# A nanobody against UPF0235 protein BHW56_01470

## The starting design

The starting design was a nanobody (VHH) modelled against BHW56_01470, a UPF0235 protein from Alphaproteobacteria. All structures and binding effects here were computed, and none was measured.

Target sequence: MFYDTVAEGYVLRIRVTPNASKCGVSGTFSDSIGAVFLKISLISVPEKGKANQELIKYLAKTLHENKGSFSLLSGETDRCKKIFLQTAHSPETEEKLRQMEKMS

Starting nanobody: DVQLQESGGGLVQAGGSLRLSCAASGSTSDIIVMGWWRQAPGKEREFVARIYAGGSTKLADSVKGRFTISIDSAENTLALQMNRLKPEDTAVYYCFAISYDKYWGQGTQVTVSS

Structure prediction before any mutation:
């Protein structure tokens, strides 16, 4: 799973691919210790936080959450990022998260 | 698990300043949010401020411009700088941390006299 349930919401592990021809989920990635990341392609160039802004906009739209509910926890300048989604736990949100792994 | 210990509370005149500290110990590497809530006598607990592991912060509207939240990563110490204090800021201030679970300190009293 690319996400963990935590108090007050979810932590998402995302690996971004900037300079892509389209924005969207492009599969999964596992790092050397087995942590699973959701791969997301972004059109933005990797500069001045543009990719991070596009990522949050994409996640907010896909999960039907406000952009303000997302906070970058790590990976400001890295392709592998952790993002906190602060929202009430719900089966509907967890189903949307699970469906994202299938959207490639 | 995480243990939280607040300090820095006390009595201060209106317009004055205080700095609260919260020392975190135990399994601190999994903490994703730290922050402060407060509770005045006879009132519900209210959010004051929080800081995320990535460095971004949120403050309650009632304290914006007067309070600053920060973290000293070298000492795992959360701080709340409180300036231009008002009698309405009188409360017990609770440190909290979020990881897989939510953790609370025991609270520190802040009393602002007019």
């Amino acid at each position: 799973m690319f996400y963990d349930t935590v108090a007050e919401g979810y932590v998402l592990r995302i690996r971004v691919t900037p300079n892509a021809s389209k924005c969207g989920v492009s599969g999964t990635f596992s790092d050397s210790i087995g942590a699973v990341f959701l791969k997301i392609s972004l059109i933005s160039v990797p500069e001045k936080g543009k990719a991070n802004q596009e990522l949050i906009k994409y996640l907010a739209k896909t999960l039907h959450e406000n952009k303000g509910s997302f906070s970058l926890l790590s990976g400001e300048t890295d392709r592998c990022k952790k993002i906190f989604l602060q929202t009430a736990h719900s089966p509907e949100t967890e189903e949307k998260l699970r469906q994202m792994e299938k959207m490639s | 698990d995480v243990q939280l210990q607040e300090s820095g509370g006390g009595l201060v005149q209106a317009g004055g300043s205080l700095r609260l500290s919260c020392a975190a110990s135990g399994s601190t590497s999994d903490i994703i949010v730290m922050g402060w809530w407060r509770q005045a006598p006879g009132k519900e607990r209210e959010f004051v401020a929080r800081i995320y592991a990535g460095g971004s912060t949120k403050l309650a509207d009632s304290v914006k411009g007067r309070f600053t939240i920060s973290i000293d990563s070298a000492e795992n110490t959360l701080a709340l700088q409180m300036n231009r204090l008002k009698p309405e800021d009188t409360a017990v201030y609770y440190c909290f941390a979020i990881s897989y679970d939510k953790y609370w300190g025991q609270g520190t009293q802040v009393t602002v006299s007019s």

Numbering runs sequentially along each chain, not by an antibody scheme.

The binder sat across target strands and a neighbouring loop. In CDR1, I32 lay against target V6, V11, L73 and F84, and V33 against F84. In CDR2, Y52 covered target S71, L73 and F84, A53 rested on L73, and G54 made a backbone hydrogen bond with L73. Binder R50 formed a salt bridge with target E8 and a hydrogen bond with Q86.

CDR3 followed the target loop, with I98 against A7 and E8, S99 bonded backbone to backbone with A7, Y100 on V6, and K102 salt-bridged to E8. Each mutant was built from and compared with the baseline, the best design up to that point.

## The strand face and the edge of the loop

With the changes I32L/Y52L, the complex was predicted to form far less readily. Binder I32 and Y52 had shared target L73 and F84, and the mutant had no reliable pose. Leucine branches further out than isoleucine and lacks tyrosine's flat ring, so either change may have spoiled the hydrophobic fit.

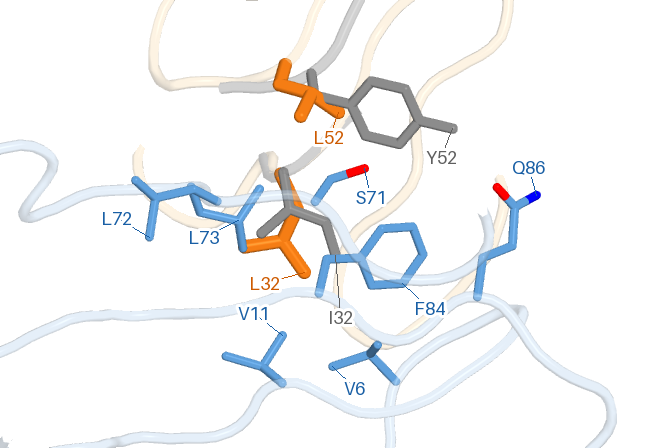
I32L/Y52L near target V6, V11, L73 and F84, with old side chains gray, new ones orange and target residues blue. Each close-up shows one of several predicted models, with close polar atoms joined by dashes; the text follows the consensus of the predictions, so the two can differ.

A53S/S56N left predicted binding essentially where it was. Binder S53 replaced alanine's packing on target L73 with a hydrogen bond to its backbone, perhaps an even trade. Position 56 stayed marginal, brushing target L72 instead of S71. Neither change was kept.

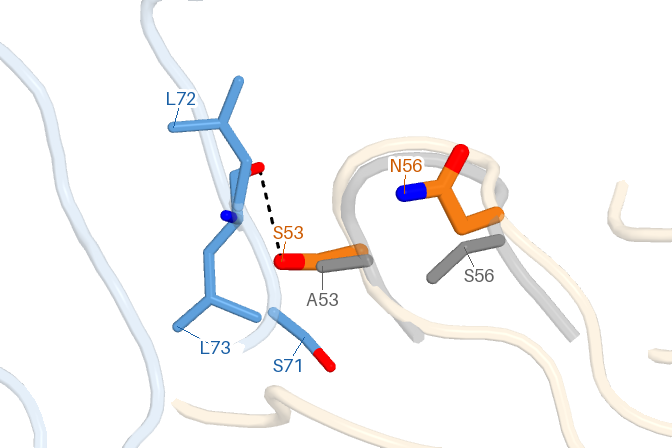
A53S/S56N beside target S71, L72 and L73.

K58S/I98A stood far below the baseline in predicted binding. Binder K58 had only grazed target G68, whereas I98 had lain against A7 and E8. No convincing pose emerged. Shrinking I98 to alanine plausibly left a gap against the loop, though K58S may have contributed.

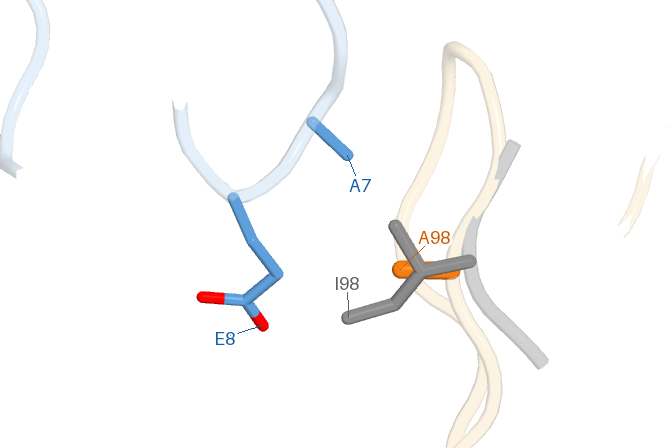
I98A beside target A7 and E8.

With G54D/K102E in place, the binder was predicted to underperform the baseline badly. Its placement became uncertain, and there were two plausible causes. Binder G54, whose backbone had bonded to target L73, gained a side chain, and K102 turned from a salt-bridge partner of target E8 into a like charge.

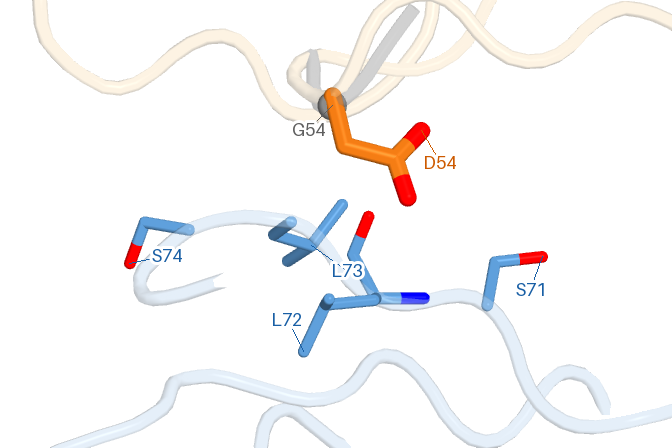
G54D, laid onto the baseline's pose, near target S71, L72, L73 and S74.

Predicted affinity for Y52L/S99F dropped sharply. The binder lost the ring that had covered target S71, L73 and F84, and gained a bulky one where S99 had paired with the backbone of target A7. The mutant could not be placed reliably, and Y52L was the change it shared with the earlier large loss from I32L/Y52L.

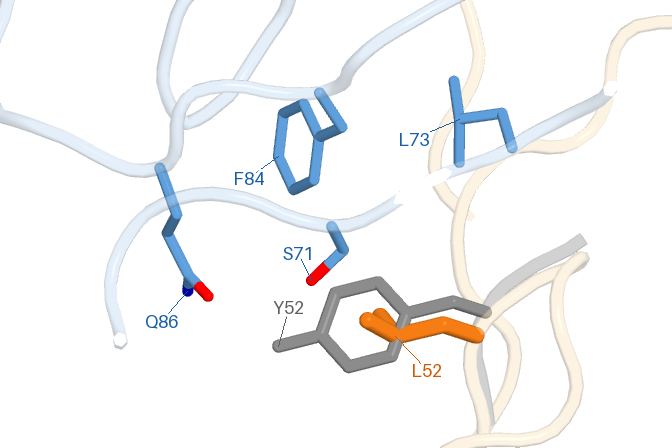
Y52L against target S71, L73, F84 and Q86.

A binder carrying G54K/D101N was expected to form the complex much less readily. No dependable pose was found. Binder D101 had hardly reached target A7, so suspicion fell on G54. Glycine allows close approach and unusual backbone angles, either of which its bond to target L73 might have required.

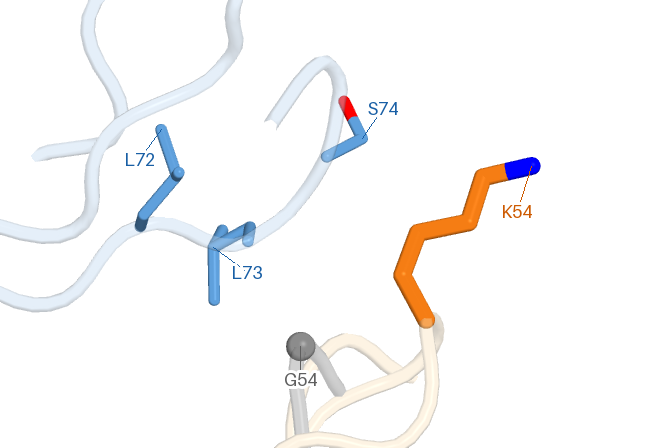
G54K near target L72, L73 and S74.

G54L/K58S pushed predicted binding steeply downward. It altered the binder's backbone partner for target L73 and its faint contact with target G68, leaving no trustworthy pose. Acidic, basic and hydrophobic replacements for G54 had now fared alike, suggesting a need for glycine, although each came with a second change.

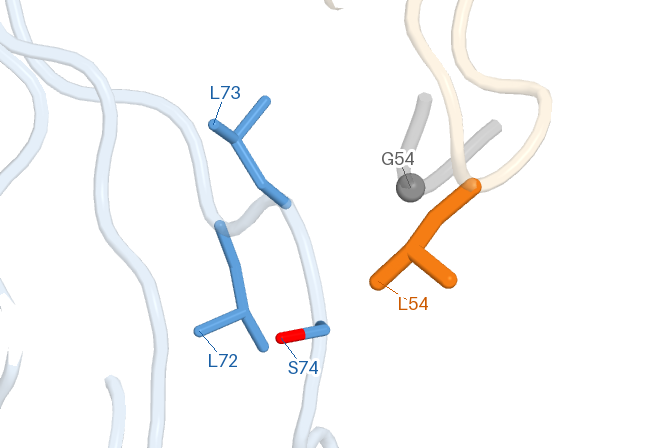
G54L near target L72, L73 and S74.

## CDR1 and CDR3 around target V6, E8 and F84

Set against the baseline, I32V/V33Y came out ahead in predicted binding. The smaller binder V32 kept target V6, L73 and F84 but no longer reached V11. Position 33 moved from packing on target F84 to lying against E8 and hydrogen-bonding to it, a role suited to tyrosine's ring and hydroxyl. Binder R50 and K102 both lost their salt bridges to E8, so the new arrangement apparently more than made up for them. This mutant became the baseline.

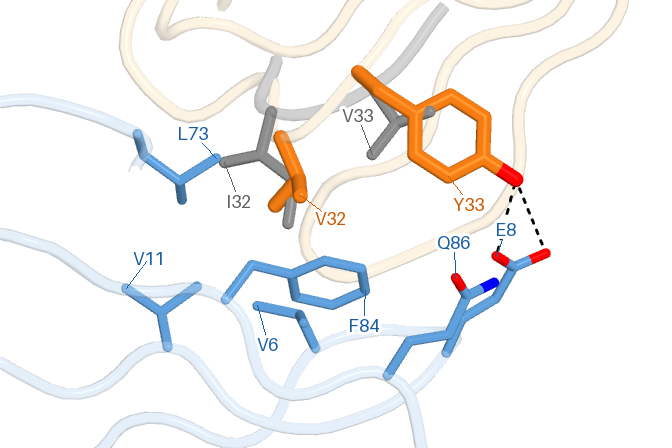
I32V/V33Y among target V6, E8, V11, L73 and F84.

Once V32L/A53S was in place, the binder fell far short of the baseline's predicted binding. Both original residues had touched target L73, with binder V32 also on V6 and F84, and the pose was now unresolved. Serine at 53 had been tolerated earlier, which pointed towards the longer leucine or the combination.

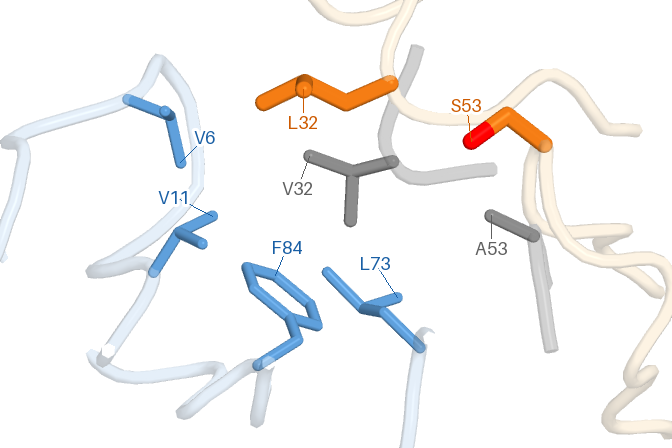
V32L/A53S near target V6, V11, L73 and F84.

Predicted affinity went up for I98L/Y100K. In the baseline, binder I98 packed only on target E8, but L98 also reached A7 and F84. Binder K100 gave up tyrosine's contact with target V6 and made a backbone hydrogen bond with A7. Leucine's shape may have linked the loop and strand better, while the new bond could have secured CDR3. Their contributions could not be separated, and both were carried into the new baseline.

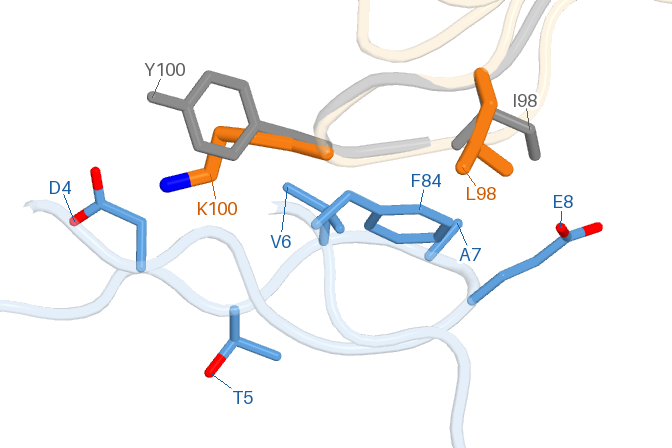
I98L/Y100K along target V6, A7, E8 and F84.

After Y33F/L98F, the complex was predicted to form far less readily. The binder lost the hydroxyl suited to bonding with target E8, and a rigid ring replaced the leucine fitted against target A7, E8 and F84. With no credible pose to inspect, both a lost bond and crowding remained possible causes.

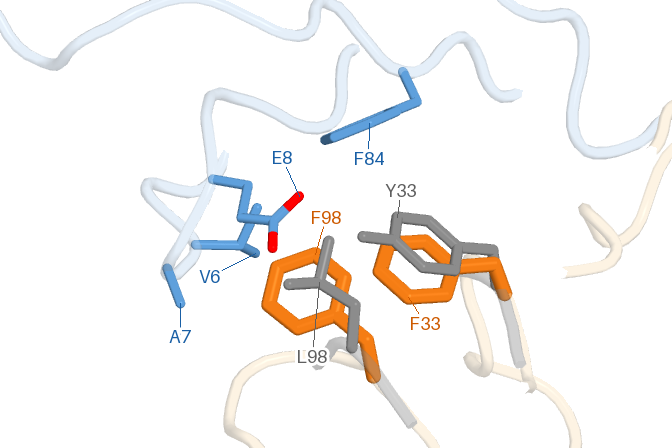
Y33F/L98F near target V6, A7, E8 and F84.

V32L/Y52L drove predicted binding far down. Both binder positions had rested on target L73 and F84, and the mutant found no settled placement. As in the starting design, a pair of leucines seemed a poor substitute for a β-branched residue and an aromatic ring.

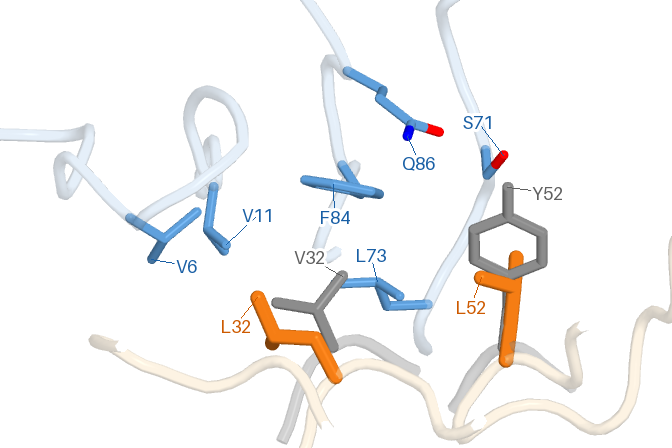
V32L/Y52L near target V6, S71, L73 and F84.

In predicted binding, V32L/K102R ranked below the baseline. Binder L32 held target V6 and F84 and reached V11, but let go of L73. Binder R102 added a salt bridge with target E8 to lysine's packing on A7 and E8, and Y52 gained a hydrogen bond to target Q86. However, binder A53 came off target L73, and both L98's packing and S99's backbone bond with target A7 disappeared. The larger side chains may have shifted the binder, costing more than the new polar contacts returned.

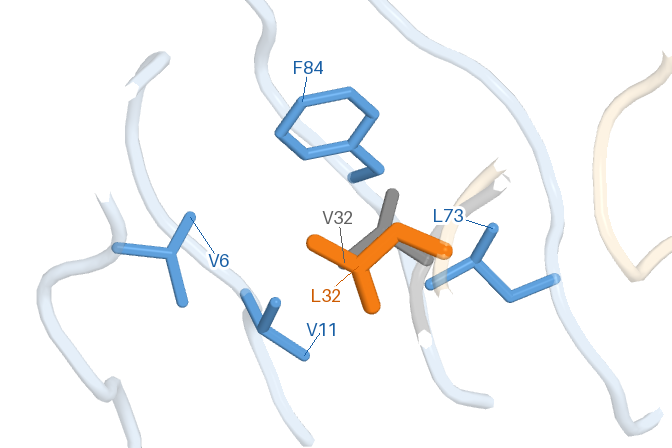
V32L among target V6, V11, L73 and F84.

With V32W/L98N, the binder was expected to trail the baseline by a wide margin. No reliable pose remained. Tryptophan was probably too large for binder V32's place among target V6, L73 and F84, and polar asparagine could hardly reproduce L98's packing on target A7 and F84.

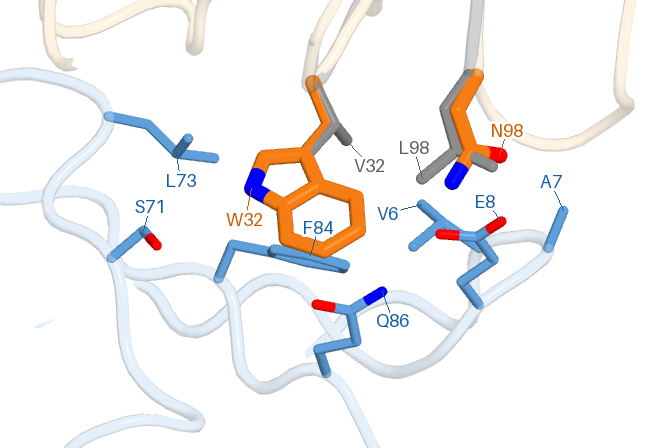
V32W/L98N, laid onto the baseline's pose, near target V6, A7, E8, L73 and F84.

Predicted affinity for L98I/K102R went down. Binder I98 retained target A7 and E8 but missed F84, while R102 formed a salt bridge with E8 and lost lysine's contact with A7. This fitted a preference for leucine's reach at 98, although arginine, present in both mutants that tested it alongside a hydrophobic swap, could also have been responsible.

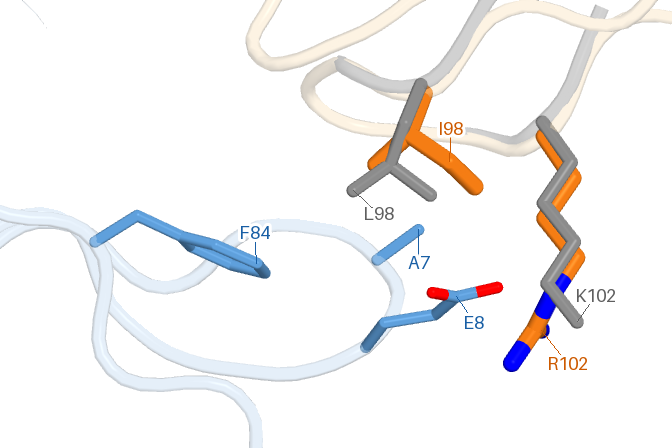
L98I/K102R beside target A7, E8 and F84.

Given R50K/L98W, the complex was predicted to form much less readily. Binder R50 had only light contact with target E8 and Q86 in this baseline, while L98 was well packed against A7, E8 and F84. The pose became uncertain, as with the phenylalanine-bearing mutant, suggesting too little room for a ring at 98.

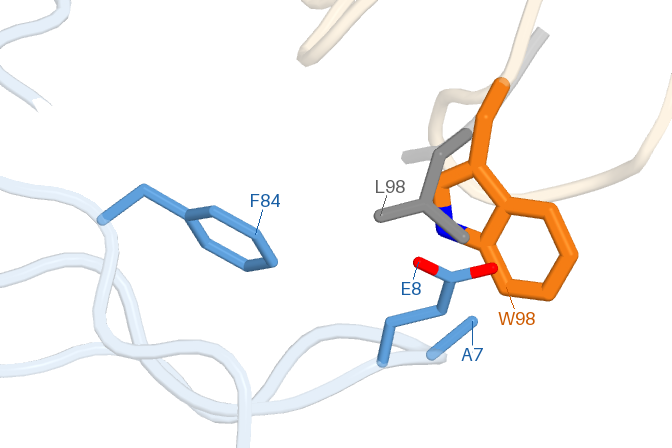
L98W beside target A7, E8 and F84.

## The polar rim at target E8 and Q86

S56G/F96K moved predicted binding upward. Binder position 56 had no lasting target contact before or after. At 96, a phenylalanine that had merely skimmed target E8 became a lysine salt-bridged to it. That charge pairing was the likelier source of the gain, though glycine could have affected the shape of CDR2. The mutant became the baseline.

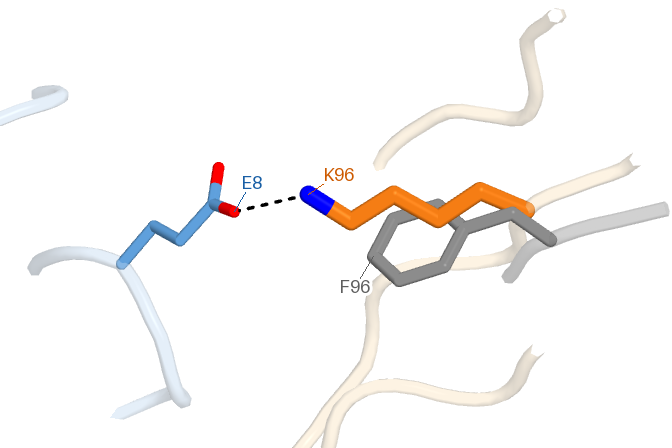
F96K beside target E8.

Y33F/R50I placed behind the baseline in predicted binding. Binder F33 stayed on target F84 but lost tyrosine's hydrogen bond and packing with E8. Binder I50 lost arginine's hydrogen bond to target Q86 and made no lasting contact, and K102 stopped packing on target A7 and E8. Nonpolar replacements apparently left this polar rim short of partners.

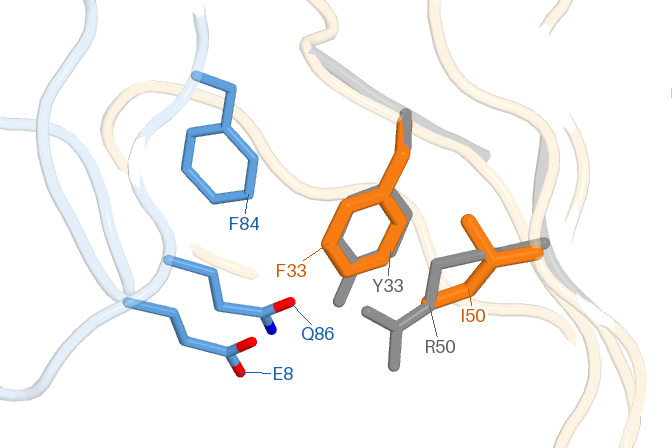
Y33F/R50I near target E8, F84 and Q86.

## The resulting design

The best design overall carried I32V/V33Y/S56G/F96K/I98L/Y100K. Its predicted binding was far better than that of the start, and its interface was modelled with confidence.

Final sequence: DVQLQESGGGLVQAGGSLRLSCAASGSTSDIVYMGWWRQAPGKEREFVARIYAGGGTKLADSVKGRFTISIDSAENTLALQMNRLKPEDTAVYYCKALSKDKYWGQGTQVTVSS

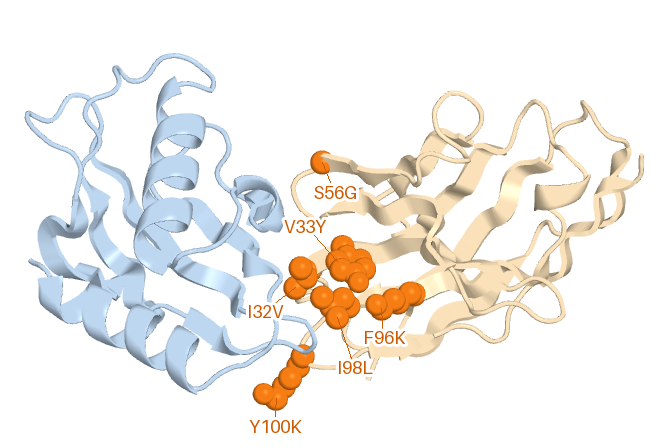
The final complex, with the target pale blue, the binder pale orange and side chains that differ from the start as orange spheres.

## What the target wants from a binder

On the hydrophobic patch around target V6, L73 and F84, the predictions favored a compact β-branched residue at binder 32 and tyrosine at 52. They favored a small residue at 53 and glycine at 54, whose backbone bonded to target L73.

Around target E8, they favored a hydrogen-bonding tyrosine at binder 33 and lysines at 96 and 102, both salt-bridged to E8 in the final model. Leucine at 98 linked target A7, E8 and F84, the backbones of binder S99 and K100 bonded to A7, and binder R50 supplied a donor for target Q86.

The predictions argued against leucine or tryptophan at binder 32, leucine at 52, a side chain at 54, and small, polar or aromatic residues at 98. They also disfavored removing the polar groups at 33 and 50, or putting glutamate or arginine at 102. Because changes always came in pairs, these preferences are inferences, best supported where several mutants agreed.